# Nanobody mutations against a PD(D/E)XK endonuclease domain

The target is a PD(D/E)XK endonuclease domain-containing protein from the Microgenomates group.

Target sequence: MYPTHFKGLLGELSFIVHLVEKGYVVLTPINSNSCYDIVAEKDGKFTRIQVKYLTSKNGRLRVELDRPKRKTKTYMDRDVDAMGVYDSKNKKFYLIPISSIHHKSEIWLRVSQPRNSQVKNINFAEEFEF

Starting nanobody, numbered sequentially rather than by an antibody scheme: QVQLVESGGGLVQAGGSLRLSCAASGRTRRLYRTGWFRQAPGKEREFVAAIERYDGTTYYADSVKGRFTISRDNAKNTVYLQMNSLKPEDTAVYYCAAQRNILLPPYEPEGYDYWGQGTQVTVSS

Structure prediction before any mutation:
């Protein structure tokens, strides 16, 4: 099991490789206090991405948004464009627009089909697969 | 897996108005952005307008700003283009298009995954 800071680095590097393979330019901030980890660029479009290394549990991924210490209520909406998720167990990549989280502090993604076919109010990970 | 159907095209006098509709069906929850492109005879397909699914952010070509308004009804999976103060230069086939990939700009046709059949708009002088 990797330490927490190593998992963060591994998630970022994995996502960078994935983006480069898909033809994106990838930029990283030099500043250590940035709210986003990487920037993807293609055709003049820049997208600020915060990356999470996650392991699914009970068929779900819990994607928690990092909160800035300055305590503004919509700060994340202004500082990042998307959450990038590396699902280490399934070796899959997800890209979640911040606007789809609707100012919540987290979003849950289901990576397996619910046993009873319940689909109401469920965010399926495959809808964000990248 | 996604089908887009345009409606509302037709013939209109210069200075008039038309409202185009784009109804989406299928796996529409995967769509990030829906927009309109147009193609006049002998010209390349060009960007007109787009709207984002989640927060309603809009984009317009400079040639239509102030005259055209894009809007959405997510409950009906439908996007609208209200076209006012129409000019003969607006004559074209108008295509609805949808984009899954949030990392791509709204203005390039190559970034759109799904396309409608097109609806003719003709503006007479």
């Amino acid at each position: 099991m990797y330490p927490t800071h190593f998992k963060g680095l591994l998630g970022e590097l994995s996502f960078i490789v994935h983006l480069v393979e898909k033809g994106y330019v990838v930029l990283t901030p030099i500043n250590s206090n940035s709210c986003y980890d990487i920037v993807a660029e293609k055709d003049g479009k820049f997208t600020r991405i915060q990356v999470k290394y996650l392991t699914s549990k009970n068929g779900r991924l819990r994607v928690e948004l990092d909160r800035p210490k300055r305590k503004t209520k919509t700060y994340m909406d202004r500082d990042v464009d998307a959450m990038g998720v590396y699902d280490s167990k399934n070796k899959k990549f997800y890209l979640i627009p911040i606007s789809s989280i609707h100012h919540k502090s987290e979003i849950w993604l289901r990576v397996s089909q619910p046993r009873n076919s319940q689909v109401k109010n469920i965010n399926f990970a495959e809808e964000f697969e990248f | 897996q996604v089908q887009l159907v345009e409606s509302g095209g037709g013939l209109v006098q210069a200075g008039g108005s038309l409202r185009l509709s784009c109804a989406a069906s299928g796996r529409t929850r995967r769509l990030y952005r829906t927009g309109w492109f147009r193609q006049a005879p002998g010209k390349e397909r060009e960007f007109v307008a787009a709207i984002e699914r989640y927060d309603g952010t809009t984009y317009y070509a400079d040639s239509v700003k102030g005259r055209f308004t894009i809007s959405r009804d997510n409950a009906k999976n439908t996007v609208y283009l209200q076209m006012n103060s129409l000019k003969p230069e607006d004559t074209a086939v108008y295509y609805c298009a949808a984009q899954r990939n949030i990392l791509l700009p709204p203005y390039e046709p190559e970034g759109y995954d799904y396309w409608g059949q097109g609806t003719q708009v003709t503006v007479s002088s």

All structures and outcomes here are model predictions, untested by experiment.

## Round 1: Y32G and D55R

The binder's Y32 (CDR1) rests on target P97, and its D55 (CDR2) on target S99. With Y32G and D55R, predicted binding is far weaker than that of the starting design, which remains the current lead. No reliable pose emerges. Losing the ring or reversing the charge could each be responsible.

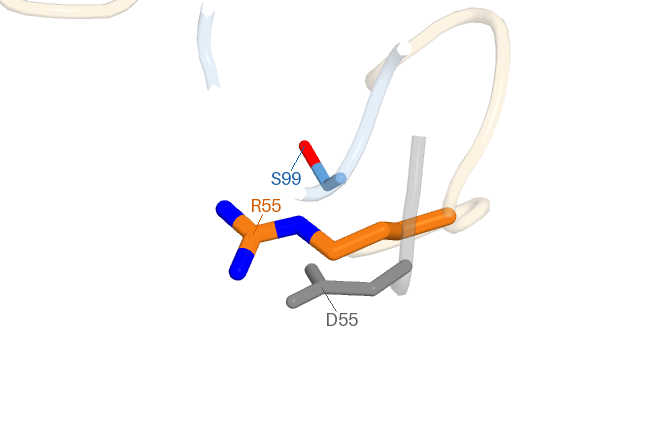
D55R near target S99, with the old side chain gray, the new one orange and target residues blue. Here and below, any dashes link polar atoms that lie close in one sampled model; some don't hold up in repeat predictions, and the text doesn't count them.

## Round 2: R27A and D55T

R27 (CDR1) forms a salt bridge with target E126, while D55 touches target S99. Modelled with the target, the R27A/D55T variant appears a much weaker binder. Its placement is uncertain. Both mutations remove a charge, and their effects cannot be separated.

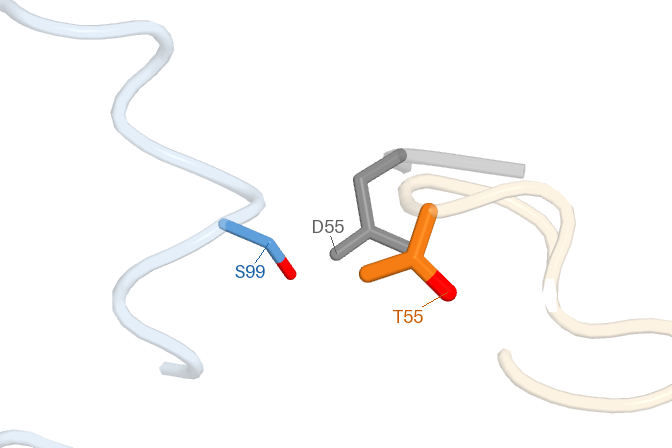
D55T beside target S99.

## Round 3: R29N and D55N

R29 (CDR1) lies along target E127 in a salt bridge, and D55 meets target S99. R29N with D55N makes for a far worse predicted binder. There is no dependable pose to explain why, though asparagine keeps aspartate's shape, so added bulk at 55 is an unlikely cause.

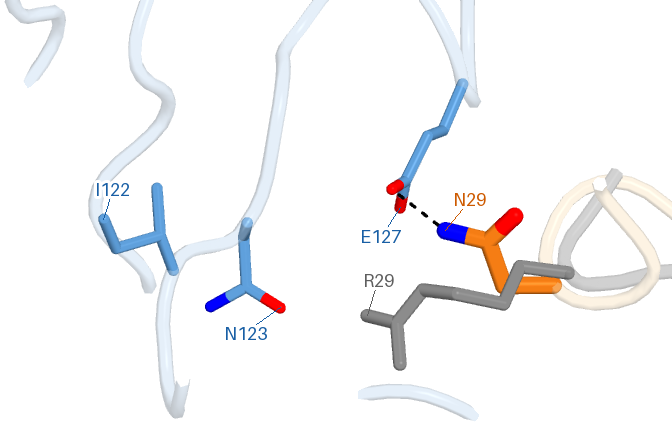
R29N with target I122, N123 and E127.

## Round 4: R27K and L103K

R27 pairs with target E126, and L103 (CDR3) nestles among target Y24, T47, L95 and F130. With R27K and L103K, predicted affinity falls sharply. The model finds no convincing pose. Position 27 keeps its charge, so the likelier problem is bringing a charged lysine into the largely hydrophobic pocket around 103.

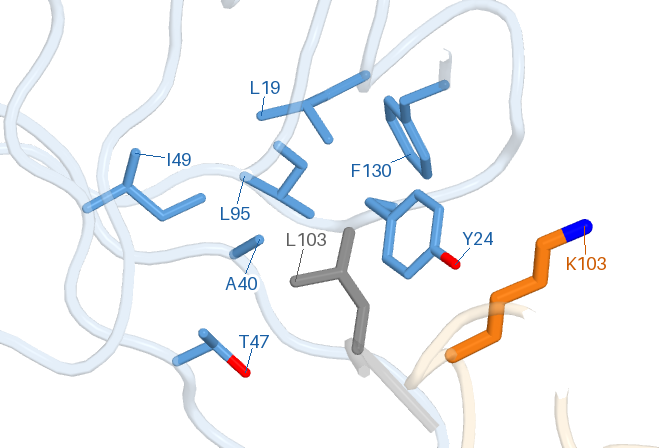
L103K overlaid on the earlier design's pose, with target Y24, T47, L95 and F130.

## Round 5: R29G and I102M

R29 pairs with target E127. I102 (CDR3) contacts target L95 and P97, and its backbone hydrogen-bonds to target K45. The R29G/I102M variant is predicted to bind more strongly than the current lead, and replaces it.

G29 only grazes E127, so that salt bridge is evidently dispensable here. M102 loses the backbone bond but keeps L95 and P97 and reaches target A82. Flexible methionine may fit this nonpolar strand surface better than branched isoleucine, though neither mutation is tested alone.

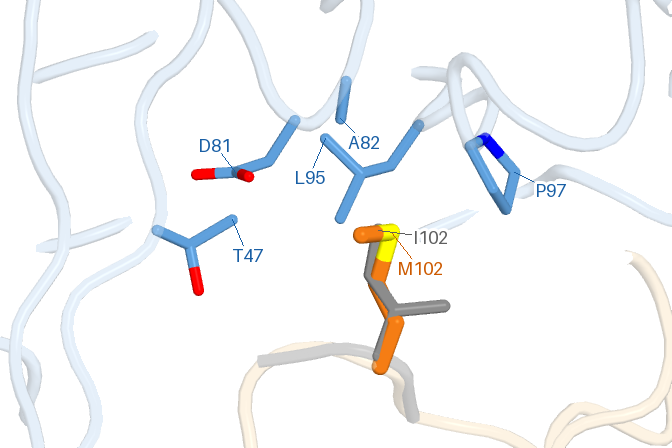
I102M with target A82, L95 and P97.

## Round 6: P105L and E108I

In the current lead's CDR3, P105 lies against target D43 and K45, while E108 has no lasting target contact. In the modelled complex, the P105L/E108I variant appears a stronger binder, and all four mutations carry forward as the current lead.

L105 keeps the same partners, and I108 just brushes D43. Leucine may cover the hydrocarbon stem of K45 better, or removing glutamate may ease repulsion from D43. The contacts change too little to decide.

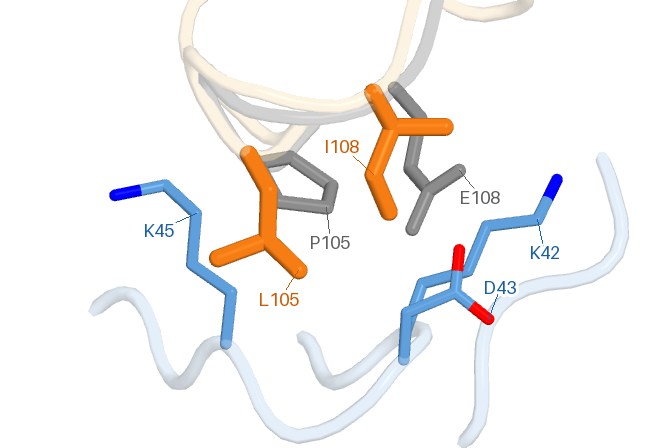
P105L and E108I near target K42, D43 and K45.

## Round 7: T57S and L104N

T57 (CDR2) makes no consistent target contact, while L104 (CDR3) leans on target Y24. T57S with L104N gives a worse predicted binder, and the current lead stands. S57 stays uninvolved, N104 hydrogen-bonds to Y24, and binder I108 settles against target D43. These gains may not repay the lost nonpolar contact with the tyrosine ring.

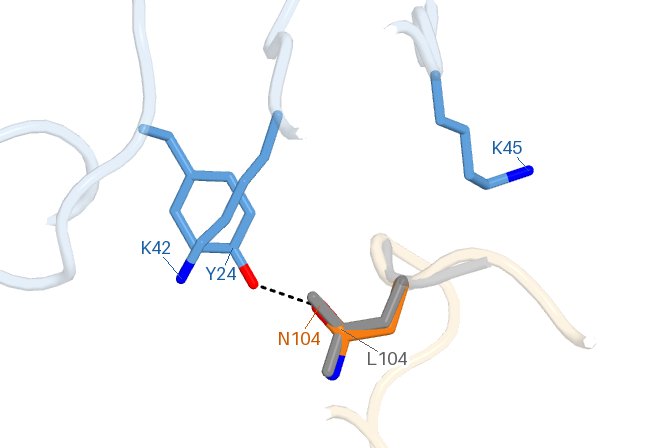
L104N with target Y24, K42 and K45.

## Round 8: L104N and G111N

L104 contacts target Y24, whereas G111 (CDR3) has no stable partner on the target. With L104N and G111N, predicted affinity drops steeply. No trustworthy pose results. The loss exceeds that of round 7, perhaps because CDR3 relies on glycine's backbone freedom at 111.

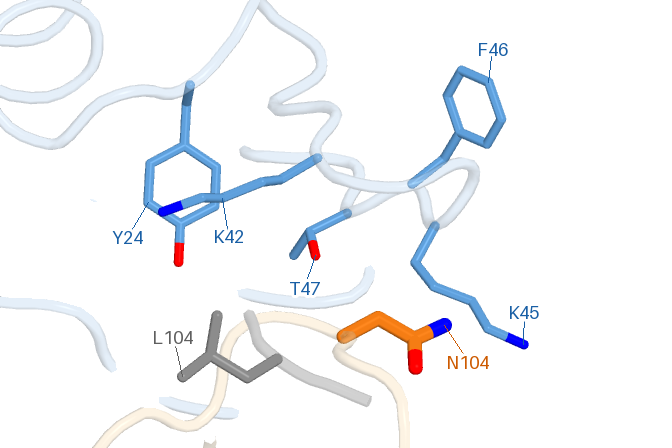
L104N near target Y24, K42, K45 and T47.

## Round 9: L104N and Y107D

L104 rests on target Y24, and Y107 (CDR3) does not regularly touch the target. Predicted binding of the L104N/Y107D variant is weaker than the current lead's. D107 also stays clear, and N104 merely skims target Y24, K42 and K45. L104N has now lost with three different partners, suggesting that leucine matters here.

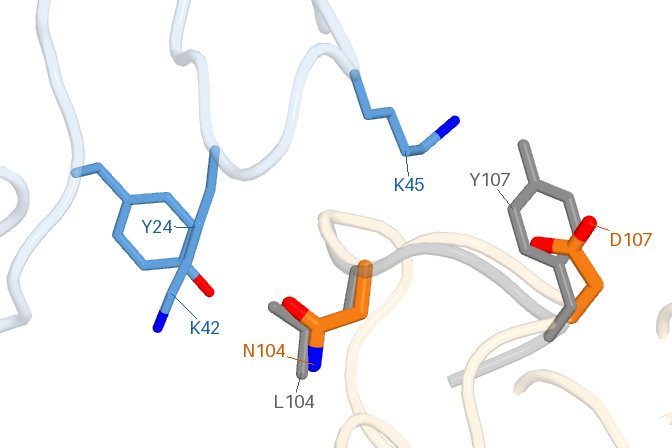
L104N and Y107D, with target Y24, K42 and K45.

## Round 10: R27Y and R33K

R27 bridges to target E126, while R33 (CDR1) sits near the similarly charged target K45. As modelled, the R27Y/R33K variant looks a far weaker binder and is set aside. Y27 trades the salt bridge for a hydrogen bond, and K33 leaves the like-charge pairing in place. These modest changes do not explain so large a loss.

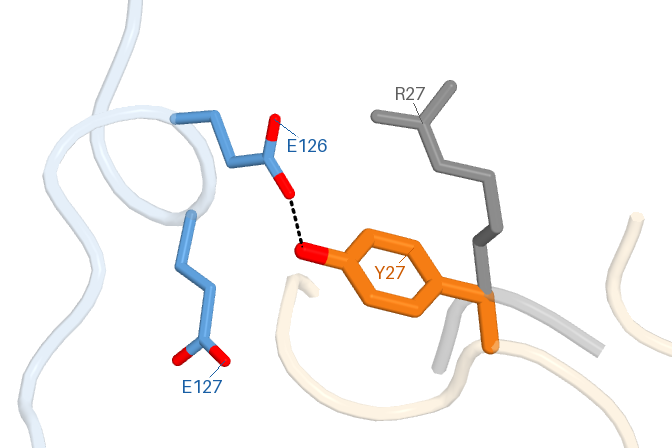
R27Y with target E126 and E127.

## Round 11: D55Y and L105F

D55 touches target S99, and L105 touches target D43 and K45. D55Y with L105F makes for a worse binder in the prediction. Y55 retains S99, F105 shifts from D43 to target G44 while keeping K45, and binder M102 regains the backbone bond to K45. Either ring may be too bulky, but the contacts show no clear fault.

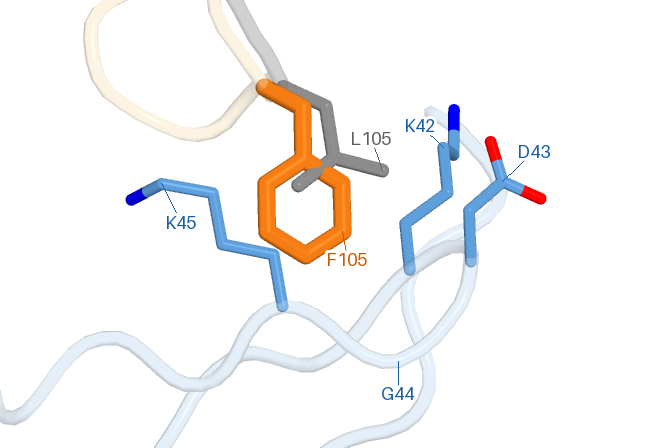
L105F with target K42, D43, G44 and K45.

## Round 12: D55L and L103V

D55 meets target S99, and L103 occupies the pocket of target Y24, T47, L95 and F130. With D55L and L103V, computed affinity falls a long way. The binder cannot be placed reliably. Shorter valine may underfill the pocket, although every variant replacing D55 so far has also lost.

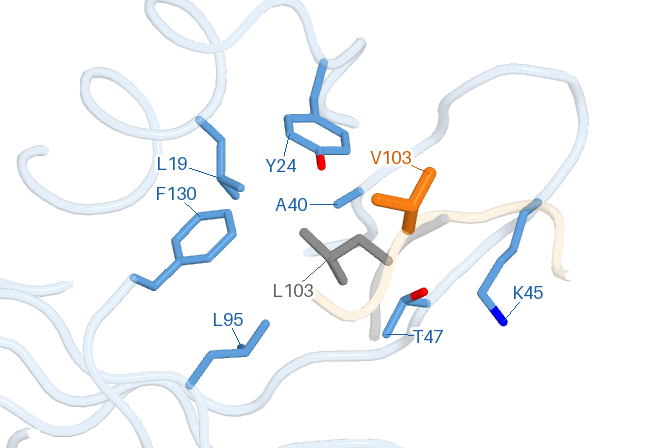
L103V overlaid on the earlier design's pose, with target Y24, T47, L95 and F130.

## Round 13: R27Q and R30Y

R27 pairs with target E126. R30 (CDR1) hydrogen-bonds to that residue's backbone and lies along target E127. The R27Q/R30Y variant is predicted to bind on par with the current lead, which is kept.

Q27 has no persistent contact, while Y30 lies across both glutamates. Either the ring compensates for the lost polar bonds, or those exposed bonds contribute little. The earlier losses involving R27 may therefore owe much to their partner mutations.

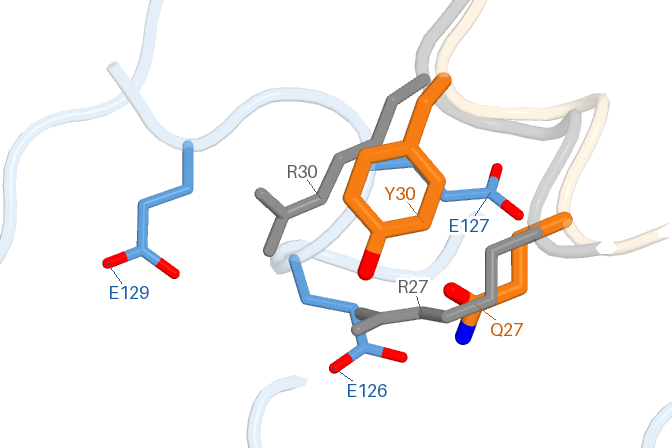
R30Y and R27Q with target E126, E127 and E129.

## Round 14: D55N and L104Y

D55 contacts target S99, and L104 contacts target Y24. In complex with the target, the D55N/L104Y variant is modelled as a much weaker binder. N55 still meets S99, but Y104 only glances off target Y24, K42 and K45. Tyrosine may fit less snugly than leucine, and losing the charge at 55 may also cost something.

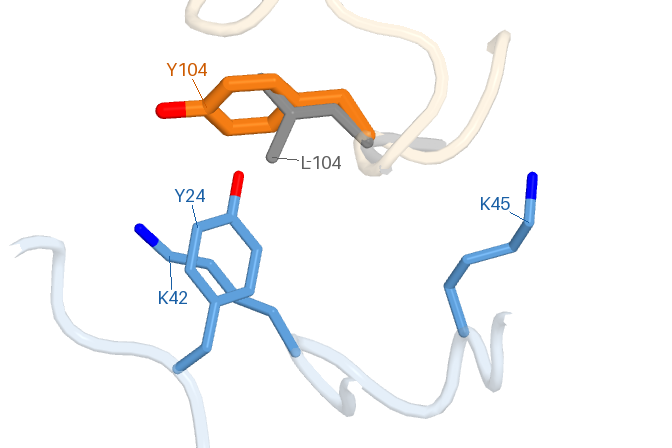
L104Y with target Y24, K42 and K45.

## Round 15: N101L and I108W

N101 (CDR3) hydrogen-bonds to target Y24, and I108 lightly touches target D43. N101L with I108W yields a far worse predicted binder. L101 makes only faint contact with target Y24 and F130, and W108 has no regular partner. Binder R100 gains a hydrogen bond to target E129's backbone, and binder M102 reaches target D81. Leucine cannot replace asparagine's hydrogen bond, which may help position CDR3.

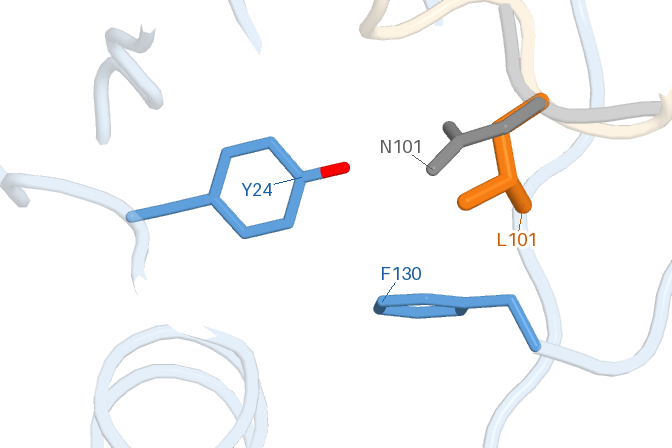
N101L with target Y24 and F130.

## Round 16: G29H and L105R

G29 grazes target E127, and L105 rests against target D43 and K45. With G29H and L105R, predicted affinity falls, so the current lead holds.

H29 lies against E127, and R105 hydrogen-bonds to the backbone of target D43 and G44 while touching G44 and K45. Elsewhere in the binder, R53 gains a salt bridge and Y54 a hydrogen bond to E127, R30 loses its contact there, and M102 regains the backbone bond to K45. The extra polar bonds bring no net benefit, possibly because R105 places positive charge beside K45.

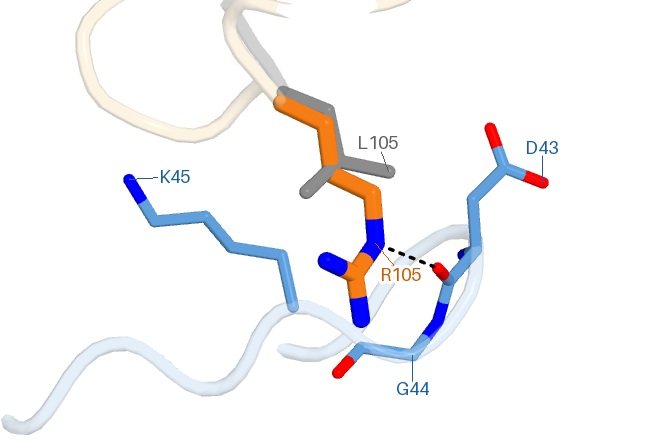
L105R with target D43, G44 and K45.

## Round 17: Y54L and L105K

Y54 (CDR2) spreads over target P97, S99 and S100, while L105 contacts target D43 and K45. Predicted binding of the Y54L/L105K variant is far weaker than the current lead's. No credible pose is found. Leucine lacks tyrosine's broad face, and lysine again puts positive charge near K45, so both could contribute.

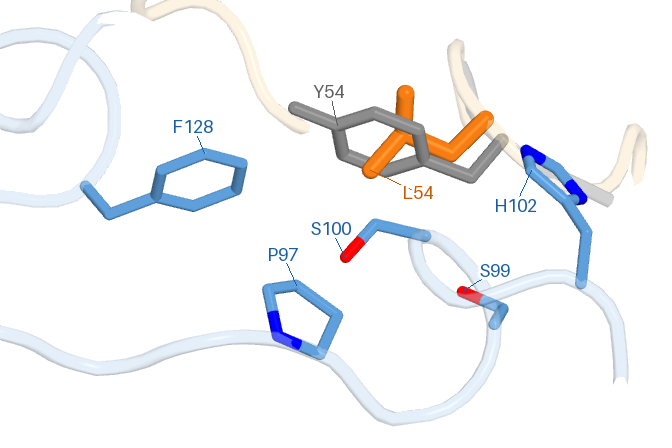
Y54L overlaid on the earlier design's pose, with target P97, S99 and S100.

## The resulting design

The best design comes from round 6 and carries R29G, I102M, P105L and E108I. It is predicted to bind far better than the start, with moderate confidence in the modelled interface.

Final sequence: QVQLVESGGGLVQAGGSLRLSCAASGRTGRLYRTGWFRQAPGKEREFVAAIERYDGTTYYADSVKGRFTISRDNAKNTVYLQMNSLKPEDTAVYYCAAQRNMLLLPYIPEGYDYWGQGTQVTVSS

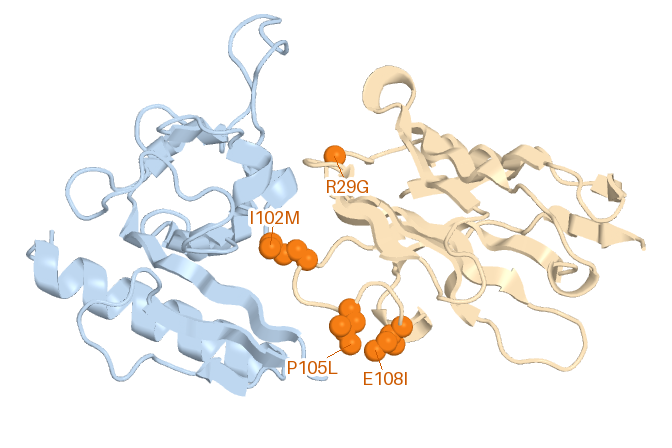
The final complex, target pale blue and binder pale orange, with side chains that differ from the start as orange spheres.

## What this target wants from a binder

The predictions favor a CDR3 of medium-sized nonpolar side chains: M102 on target A82, L95 and P97; L103 among target Y24, T47, L95 and F130; L104 on target Y24; and L105 against target D43 and K45. They also favor keeping binder N101 polar for its hydrogen bond to Y24, aromatic Y32 and Y54 over target P97, and D55 beside target S99.

CDR1's contacts with target E126 and E127 look more negotiable. The best design keeps R27 and R30 but has glycine at 29, and Q27 with Y30 is tolerated.

The predictions disfavor a charged or smaller residue at binder position 103, asparagine or tyrosine at 104, positive charge or phenylalanine at 105, and replacing D55 or G111. Every round pairs two mutations, so these preferences are inferences, best supported where losses recur, as at 55 and 104.